The target is the protein component of ribonuclease P from Planctomycetota, part of the enzyme that trims the 5′ ends of precursor tRNAs.

Target sequence: MDQSFSKKERLRKRKEFQLVFDKGERFGNNQLKIYALPNGDSVSRLGLVVGRKFGNSPRRNRFKRILREAYRLNKSLLHYGADIVVIPRPGLTELTLKAIEEKFKIILIQINDKLKK

Starting sequence of the 65-residue helical minibinder: QEEFDIKELISILKKAASMSMKEGIAYMKKQLKKAEKEGKEELADILDAILNQGGEEFLRDFFSQ

In silico complex, binder last:
């Protein structure tokens, strides 16, 4: 039931992002792309990559809050620790808040299923 | 194509790591312009987000190793 999102649950360093991009598995589509890599721990970490194409700083921060909230509410679906990089694509702006959350939830389930292998 | 973009991203990040923070940022901005000009949408989106999503504090953490 832990729905917090602490600093320890965030990807921050270039090497962390680089490793996920280099060795992680890709999920999602032209609306929301996600790279995920098992990290050998019990705690998953999230990095958000939201570019200026999504608008000015307030709008990008809104998208980041939506994605963090979706992660926070659904991170218990991940039974194995993973480093996760989330990259919203321009097509995401066509979705409602609820649809974005549902899409993110579906992808987390796919990530967990893949990690079982 | 997407696989190609990922390898190019990794190369850019590795090269930026061998530079000072200011030089690495400038190099990545140059690579962003190049990616946009070449129509490499995913690469450009990722570079743009890294450079612009969290301001100076994020970039300091990102480059600090």

The target's site spans helices, strands and loops, with hydrophobic residues such as F17, F21, V49 and I87 among many lysines and arginines. All structures here are predicted, and every binding outcome is computed from them rather than measured. Each mutant is made from, and compared with, the best design so far, called the baseline.

## Mutant 1: I46->W and D48->L

Both swaps sit in binder helix 3. I46 rests against the target's F21 and I87, while D48 touches G51 and holds R52 through a salt bridge and a hydrogen bond to its backbone.

With this pair, predicted binding drops. The mutant has no reliable modelled pose, so contacts cannot tell us whether the added bulk, the lost charge or both are responsible.

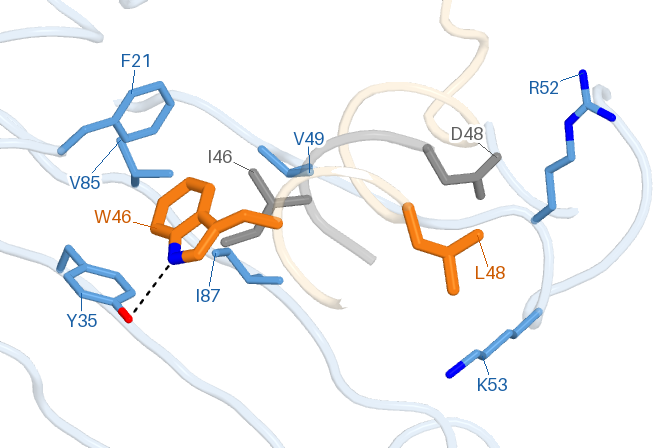
I46->W and D48->L, with old side chains in gray, new ones in orange, and target residues including F21, R52 and I87 in blue. The close-ups each come from a single predicted structure, whose polar contacts are dashed; only those that persist from model to model count as bonds in the text.

## Mutant 2: E42->K

E42, in binder helix 3, lies against the target's K33 and R89, forming a salt bridge with K33 and a hydrogen bond with Y35.

Against the baseline, this mutant is predicted to bind more weakly. Its placement is uncertain, but a lysine would plausibly be repelled by those two positive neighbors.

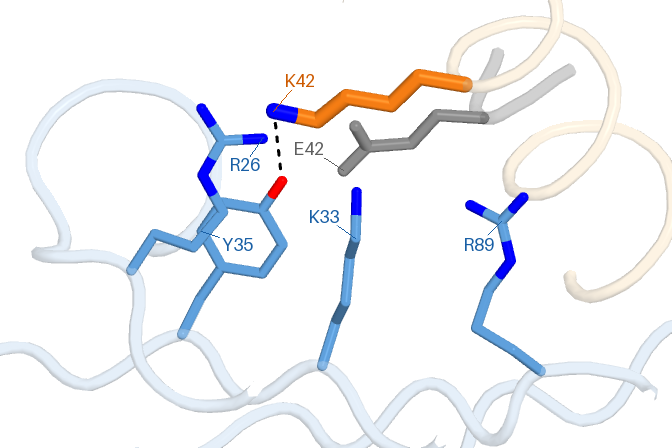
E42->K beside target residues R26, K33, Y35 and R89.

## Mutant 3: E2->D

In binder helix 1, E2 forms salt bridges with the target's R26 and K33.

The computed verdict is neutral for binding, so E2 stays. The shorter aspartate makes no lasting contact, and binder I6 leaves target Y35, suggesting that these interactions contribute little.

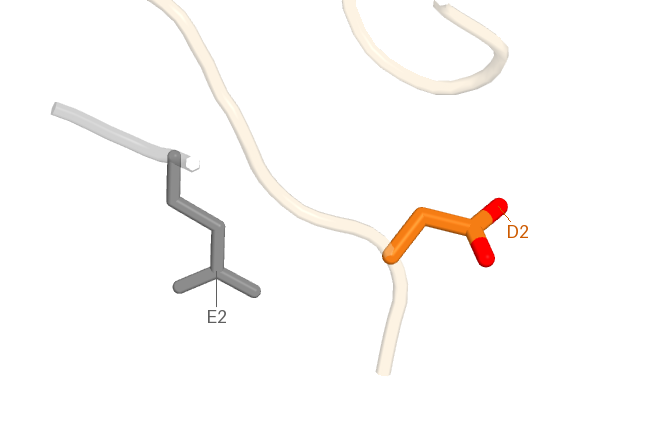
E2->D, with the old binder overlaid on the new pose and no target residue close enough to draw.

## Mutant 4: A17->G

A17, in binder helix 1, rests against the target's R14.

With glycine here, predicted binding rises sharply, and this becomes the baseline. G17 only grazes R14, but binder L13 now packs against that arginine and makes a backbone hydrogen bond to it. Binder I6 also reaches target F21, while E2 and S64 lose polar contacts. The helix may be settling differently against the target.

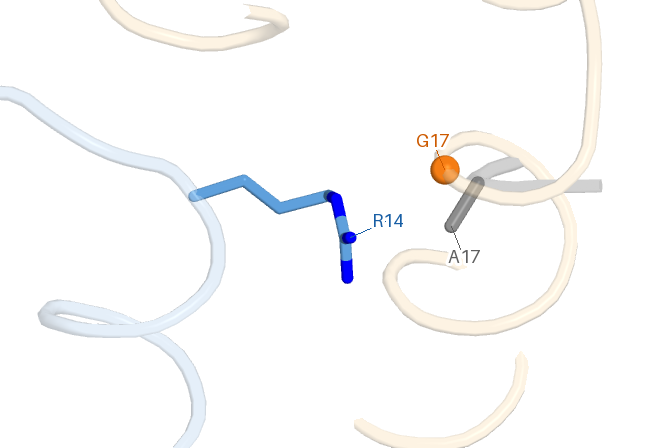
A17->G beside target residue R14.

## Mutant 5: E2->D and L13->A

In binder helix 1, E2 now only brushes the target's R26 and K33. L13 lies against R14 and Q18, with its backbone hydrogen bond to R14.

Next to the baseline, the mutant is expected to bind far more weakly. D2 forms a salt bridge with K33, and A13 still touches R14 and Q18, but the hydrogen bond is gone and binder I10 loses target F21. Since E2->D was neutral earlier, trimming the leucine is the likelier cause.

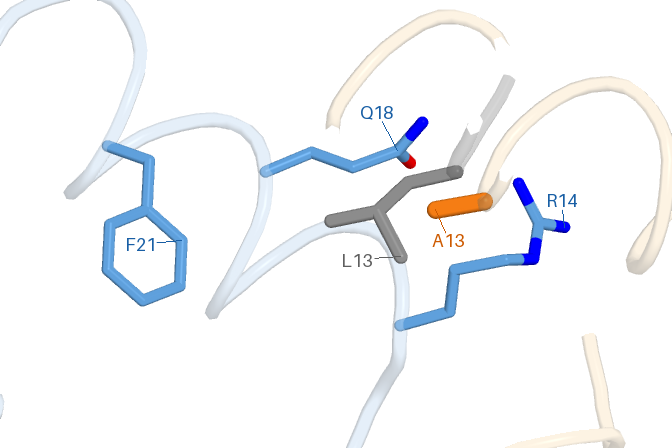
L13->A with target residues R14, Q18 and F21.

## Mutant 6: N52->Q and S64->I

N52, in binder helix 3, leans on the target's R52. S64, in the binder's tail, scarcely reaches target K13.

The modelled verdict is strongly destabilizing for binding. Both new residues keep much the same contacts. Elsewhere, binder E42 loses its packing against target R89 and new hydrogen bonds appear, which leaves so large a drop unexplained.

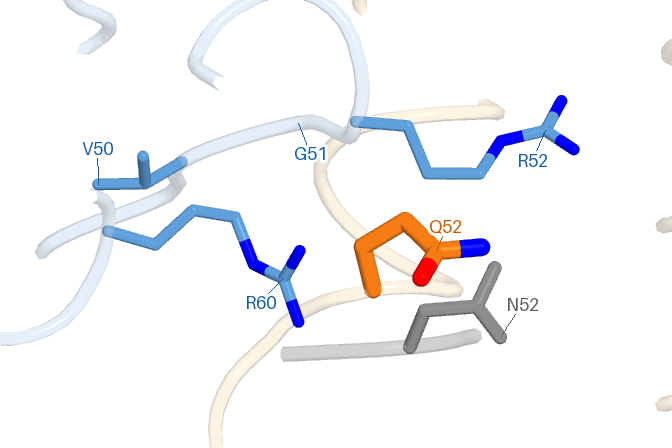
N52->Q near target residues V50, G51, R52 and R60.

## Mutant 7: I50->F

I50, in binder helix 3, has no consistent contact with the target.

With phenylalanine in its place, predicted binding climbs steeply, and the swap joins the baseline. F50 nestles against the target's F17, F21 and V49. The ring probably fills hydrophobic space that isoleucine could not reach.

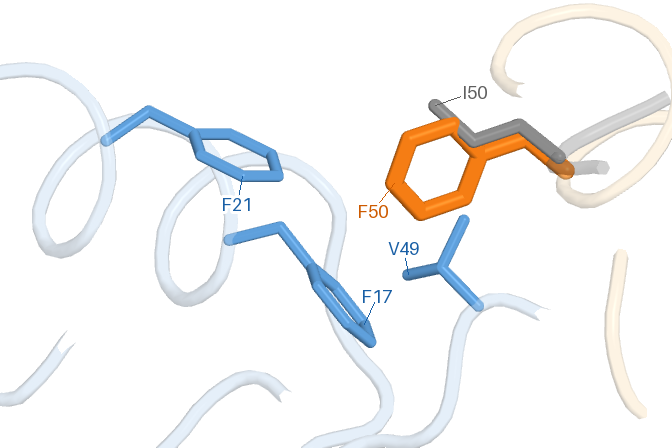
I50->F with target residues F17, F21 and V49.

## Mutant 8: F62->Y

F62, in binder helix 4, packs against the target's R14 and F17 and makes backbone-to-backbone hydrogen bonds with R12 and R14.

Compared with the baseline, the mutant is predicted to bind much more weakly. Y62 keeps these contacts and adds target K13, but binder L13 loses its hold on R14. Accommodating the extra hydroxyl may disturb the neighboring packing.

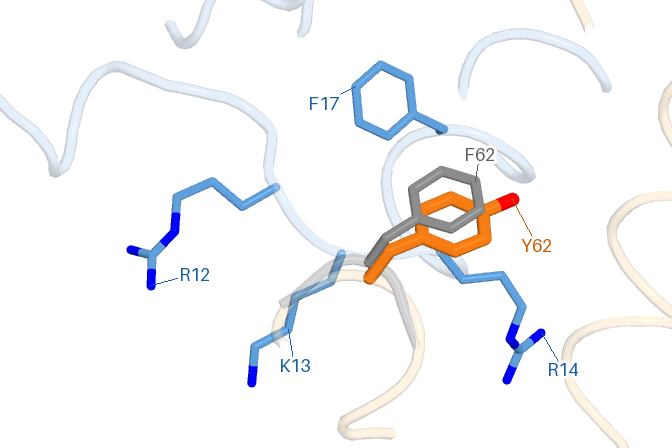
F62->Y among target residues R12, K13, R14 and F17.

## Mutant 9: F62->E

The same binder ring, lying against target R14 and F17, now gives way to a negative side chain.

The swap is computed to be strongly destabilizing for binding. E62 has no stable target contact, and binder F58 takes over the backbone bond to R14. Despite the positive charges nearby, this spot seems to need hydrophobic packing.

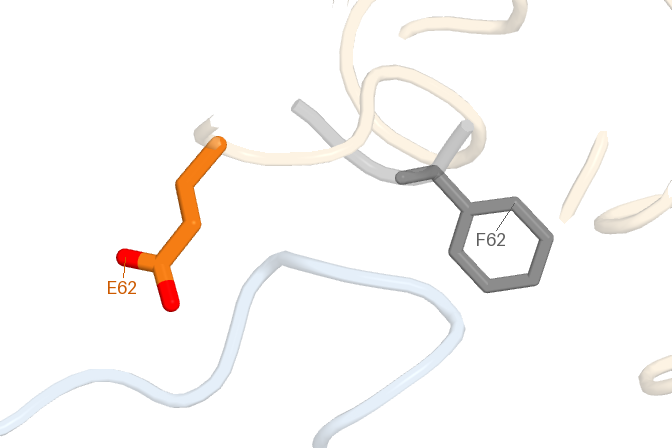
F62->E, with the old binder overlaid on the new pose and no target residue near enough to show.

## Mutant 10: F4->Q and E42->L

F4, in binder helix 1, makes no sustained target contact. E42, in helix 3, currently forms salt bridges with the target's K33 and R89.

With both swaps, predicted binding rises, and both are carried forward. Q4 stays off the interface, while L42 packs against K33 and R89, probably along their hydrocarbon stems. Binder D45 picks up the salt bridge to R89, and binder K14 forms one with target D22. The contacts point toward L42, but neither swap is tested alone.

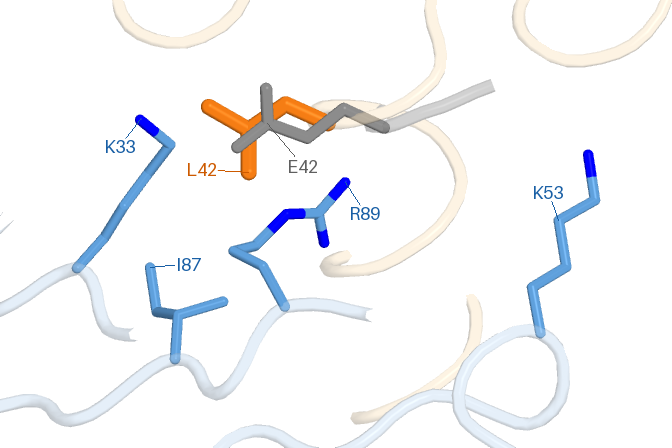
E42->L with target residues K33, K53, I87 and R89.

## Mutant 11: L13->M

L13, in binder helix 1, touches the target's R14 and Q18 and has a backbone hydrogen bond to R14.

Mutant and baseline are predicted to bind about equally, so leucine stays. M13 preserves those contacts and also reaches target F17, suggesting that another sizable hydrophobic side chain can do this job.

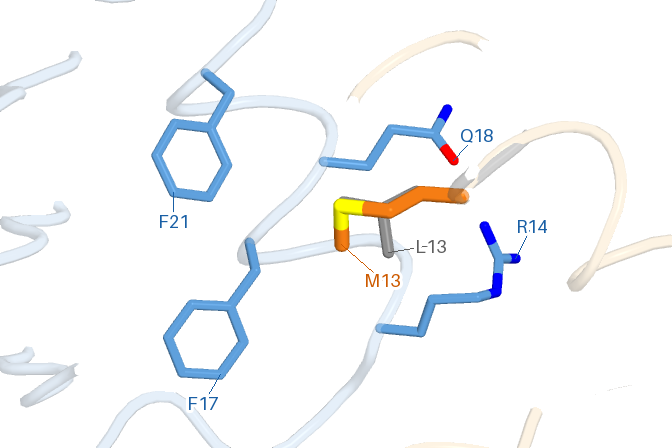
L13->M beside target residues R14, F17, Q18 and F21.

## Mutant 12: D48->W and F62->V

D48, in binder helix 3, grips the target's R52 by salt bridge and hydrogen bond. F62, in helix 4, covers target R14 and F17.

The predicted verdict is strongly destabilizing for binding. W48 lies against target G51, R52 and R60 but lacks the polar bonds. V62 keeps its backbone bonds but no longer reaches F17. Either loss could contribute.

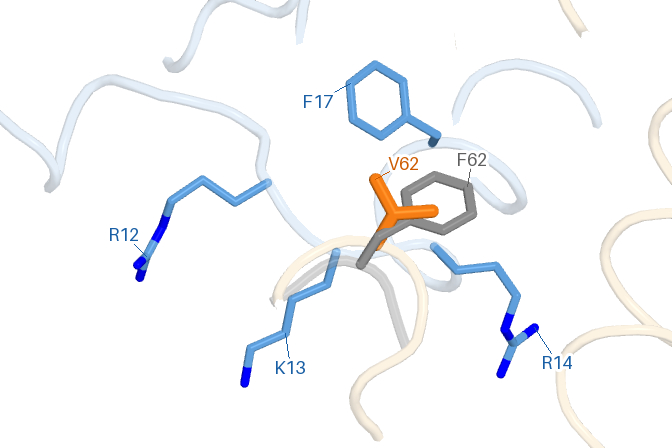
F62->V with target residues R12, K13, R14 and F17.

## Mutant 13: L42->R

L42, in binder helix 3, sits against the target's K33 and R89.

With arginine here, modelled binding falls sharply. R42 merely skims target I87, binder D45 loses its salt bridge to R89, and binder I46 comes away from F21 and I87. As with lysine earlier, charge repulsion is a likely cause.

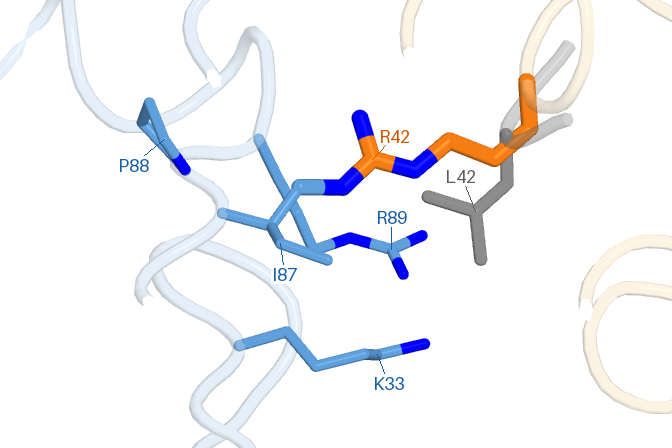
L42->R near target residues K33, I87, P88 and R89.

## Mutant 14: I10->V

I10, in binder helix 1, contacts the target's F21 and D22.

The mutant is expected to bind about as well as the baseline, which keeps I10. Valine touches the same residues, so isoleucine's extra carbon appears dispensable.

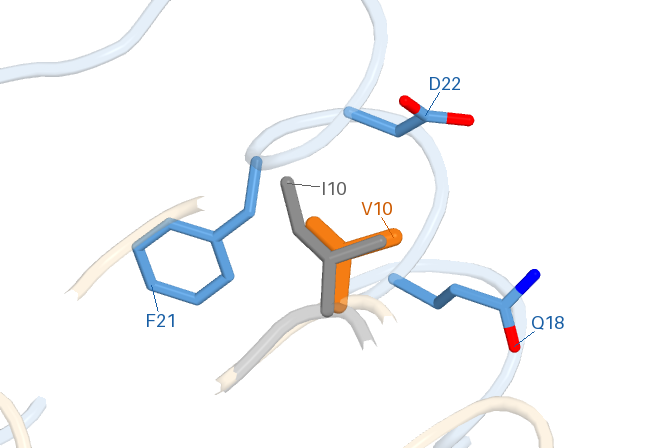
I10->V beside target residues Q18, F21 and D22.

## Mutant 15: G17->K

G17, in binder helix 1, makes only glancing contact with the target's R14.

The computed effect on binding is neutral, and glycine remains. K17 packs against R14, while binder F50 loses target F21 and V49, so gains and losses may offset each other. Because lysine is tolerated, small size alone cannot explain glycine's advantage over alanine.

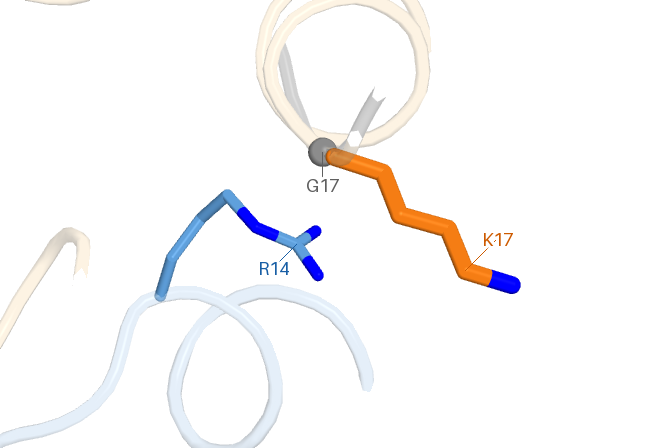
G17->K next to target residue R14.

## Mutant 16: I46->W

I46, in binder helix 3, is tucked against the target's F21, V49 and I87.

With this swap alone, predicted binding drops. W46 retains V49 and I87, but both it and binder I6 lose F21. Tryptophan is probably too bulky for the space.

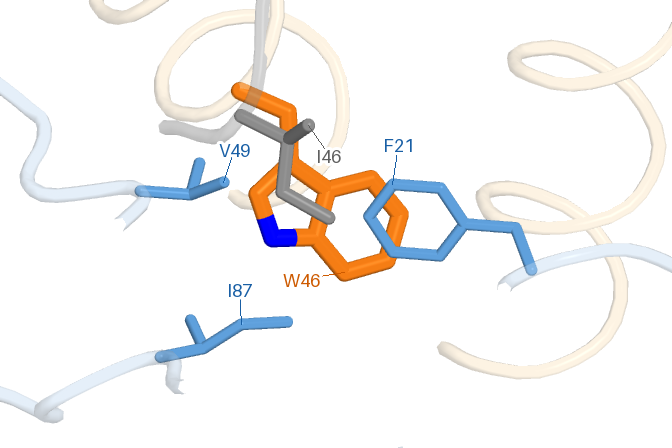
I46->W with target residues F21, V49 and I87.

## What the predictions favor

The best design is mutant 10, which carries F4->Q, A17->G, E42->L and I50->F. It has a confidently modelled interface and is predicted to bind far better than the start.

Final sequence: QEEQDIKELISILKKAGSMSMKEGIAYMKKQLKKAEKEGKELLADILDAFLNQGGEEFLRDFFSQ

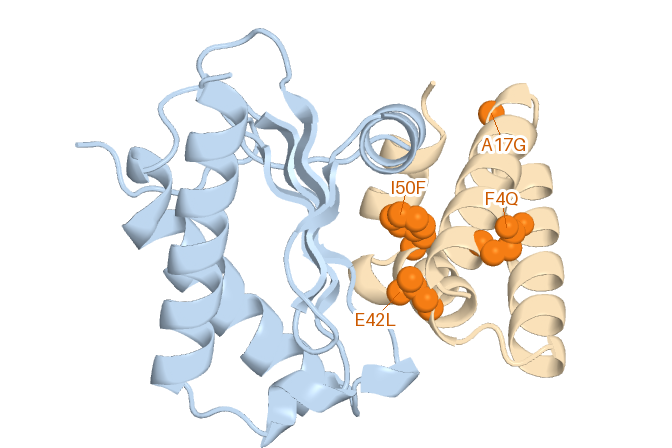
The final complex, with the target in pale blue, the binder in pale orange, and side chains that differ from the start as orange spheres.

The predictions favor well-fitted hydrophobic side chains over the target's F17, F21, V49 and I87: phenylalanine at binder positions 50 and 62, and isoleucine at 46. Along helix 1, leucine or methionine suits position 13, and isoleucine or valine suits 10. At 17, glycine beats alanine, and lysine matches glycine.

Around this center, binder D45, D48 and D61 pair with target R89, R52 and R12, though no single swap tests those bridges. Position 42 accepts glutamate or leucine, with leucine favored when accompanied by Q4.

The predictions argue against positive charge at 42, tryptophan at 46, and tyrosine or glutamate at 62. Alanine at 13, valine at 62, hydrophobic replacements for D48, and N52->Q with S64->I also look unfavorable, though that evidence comes only from paired swaps.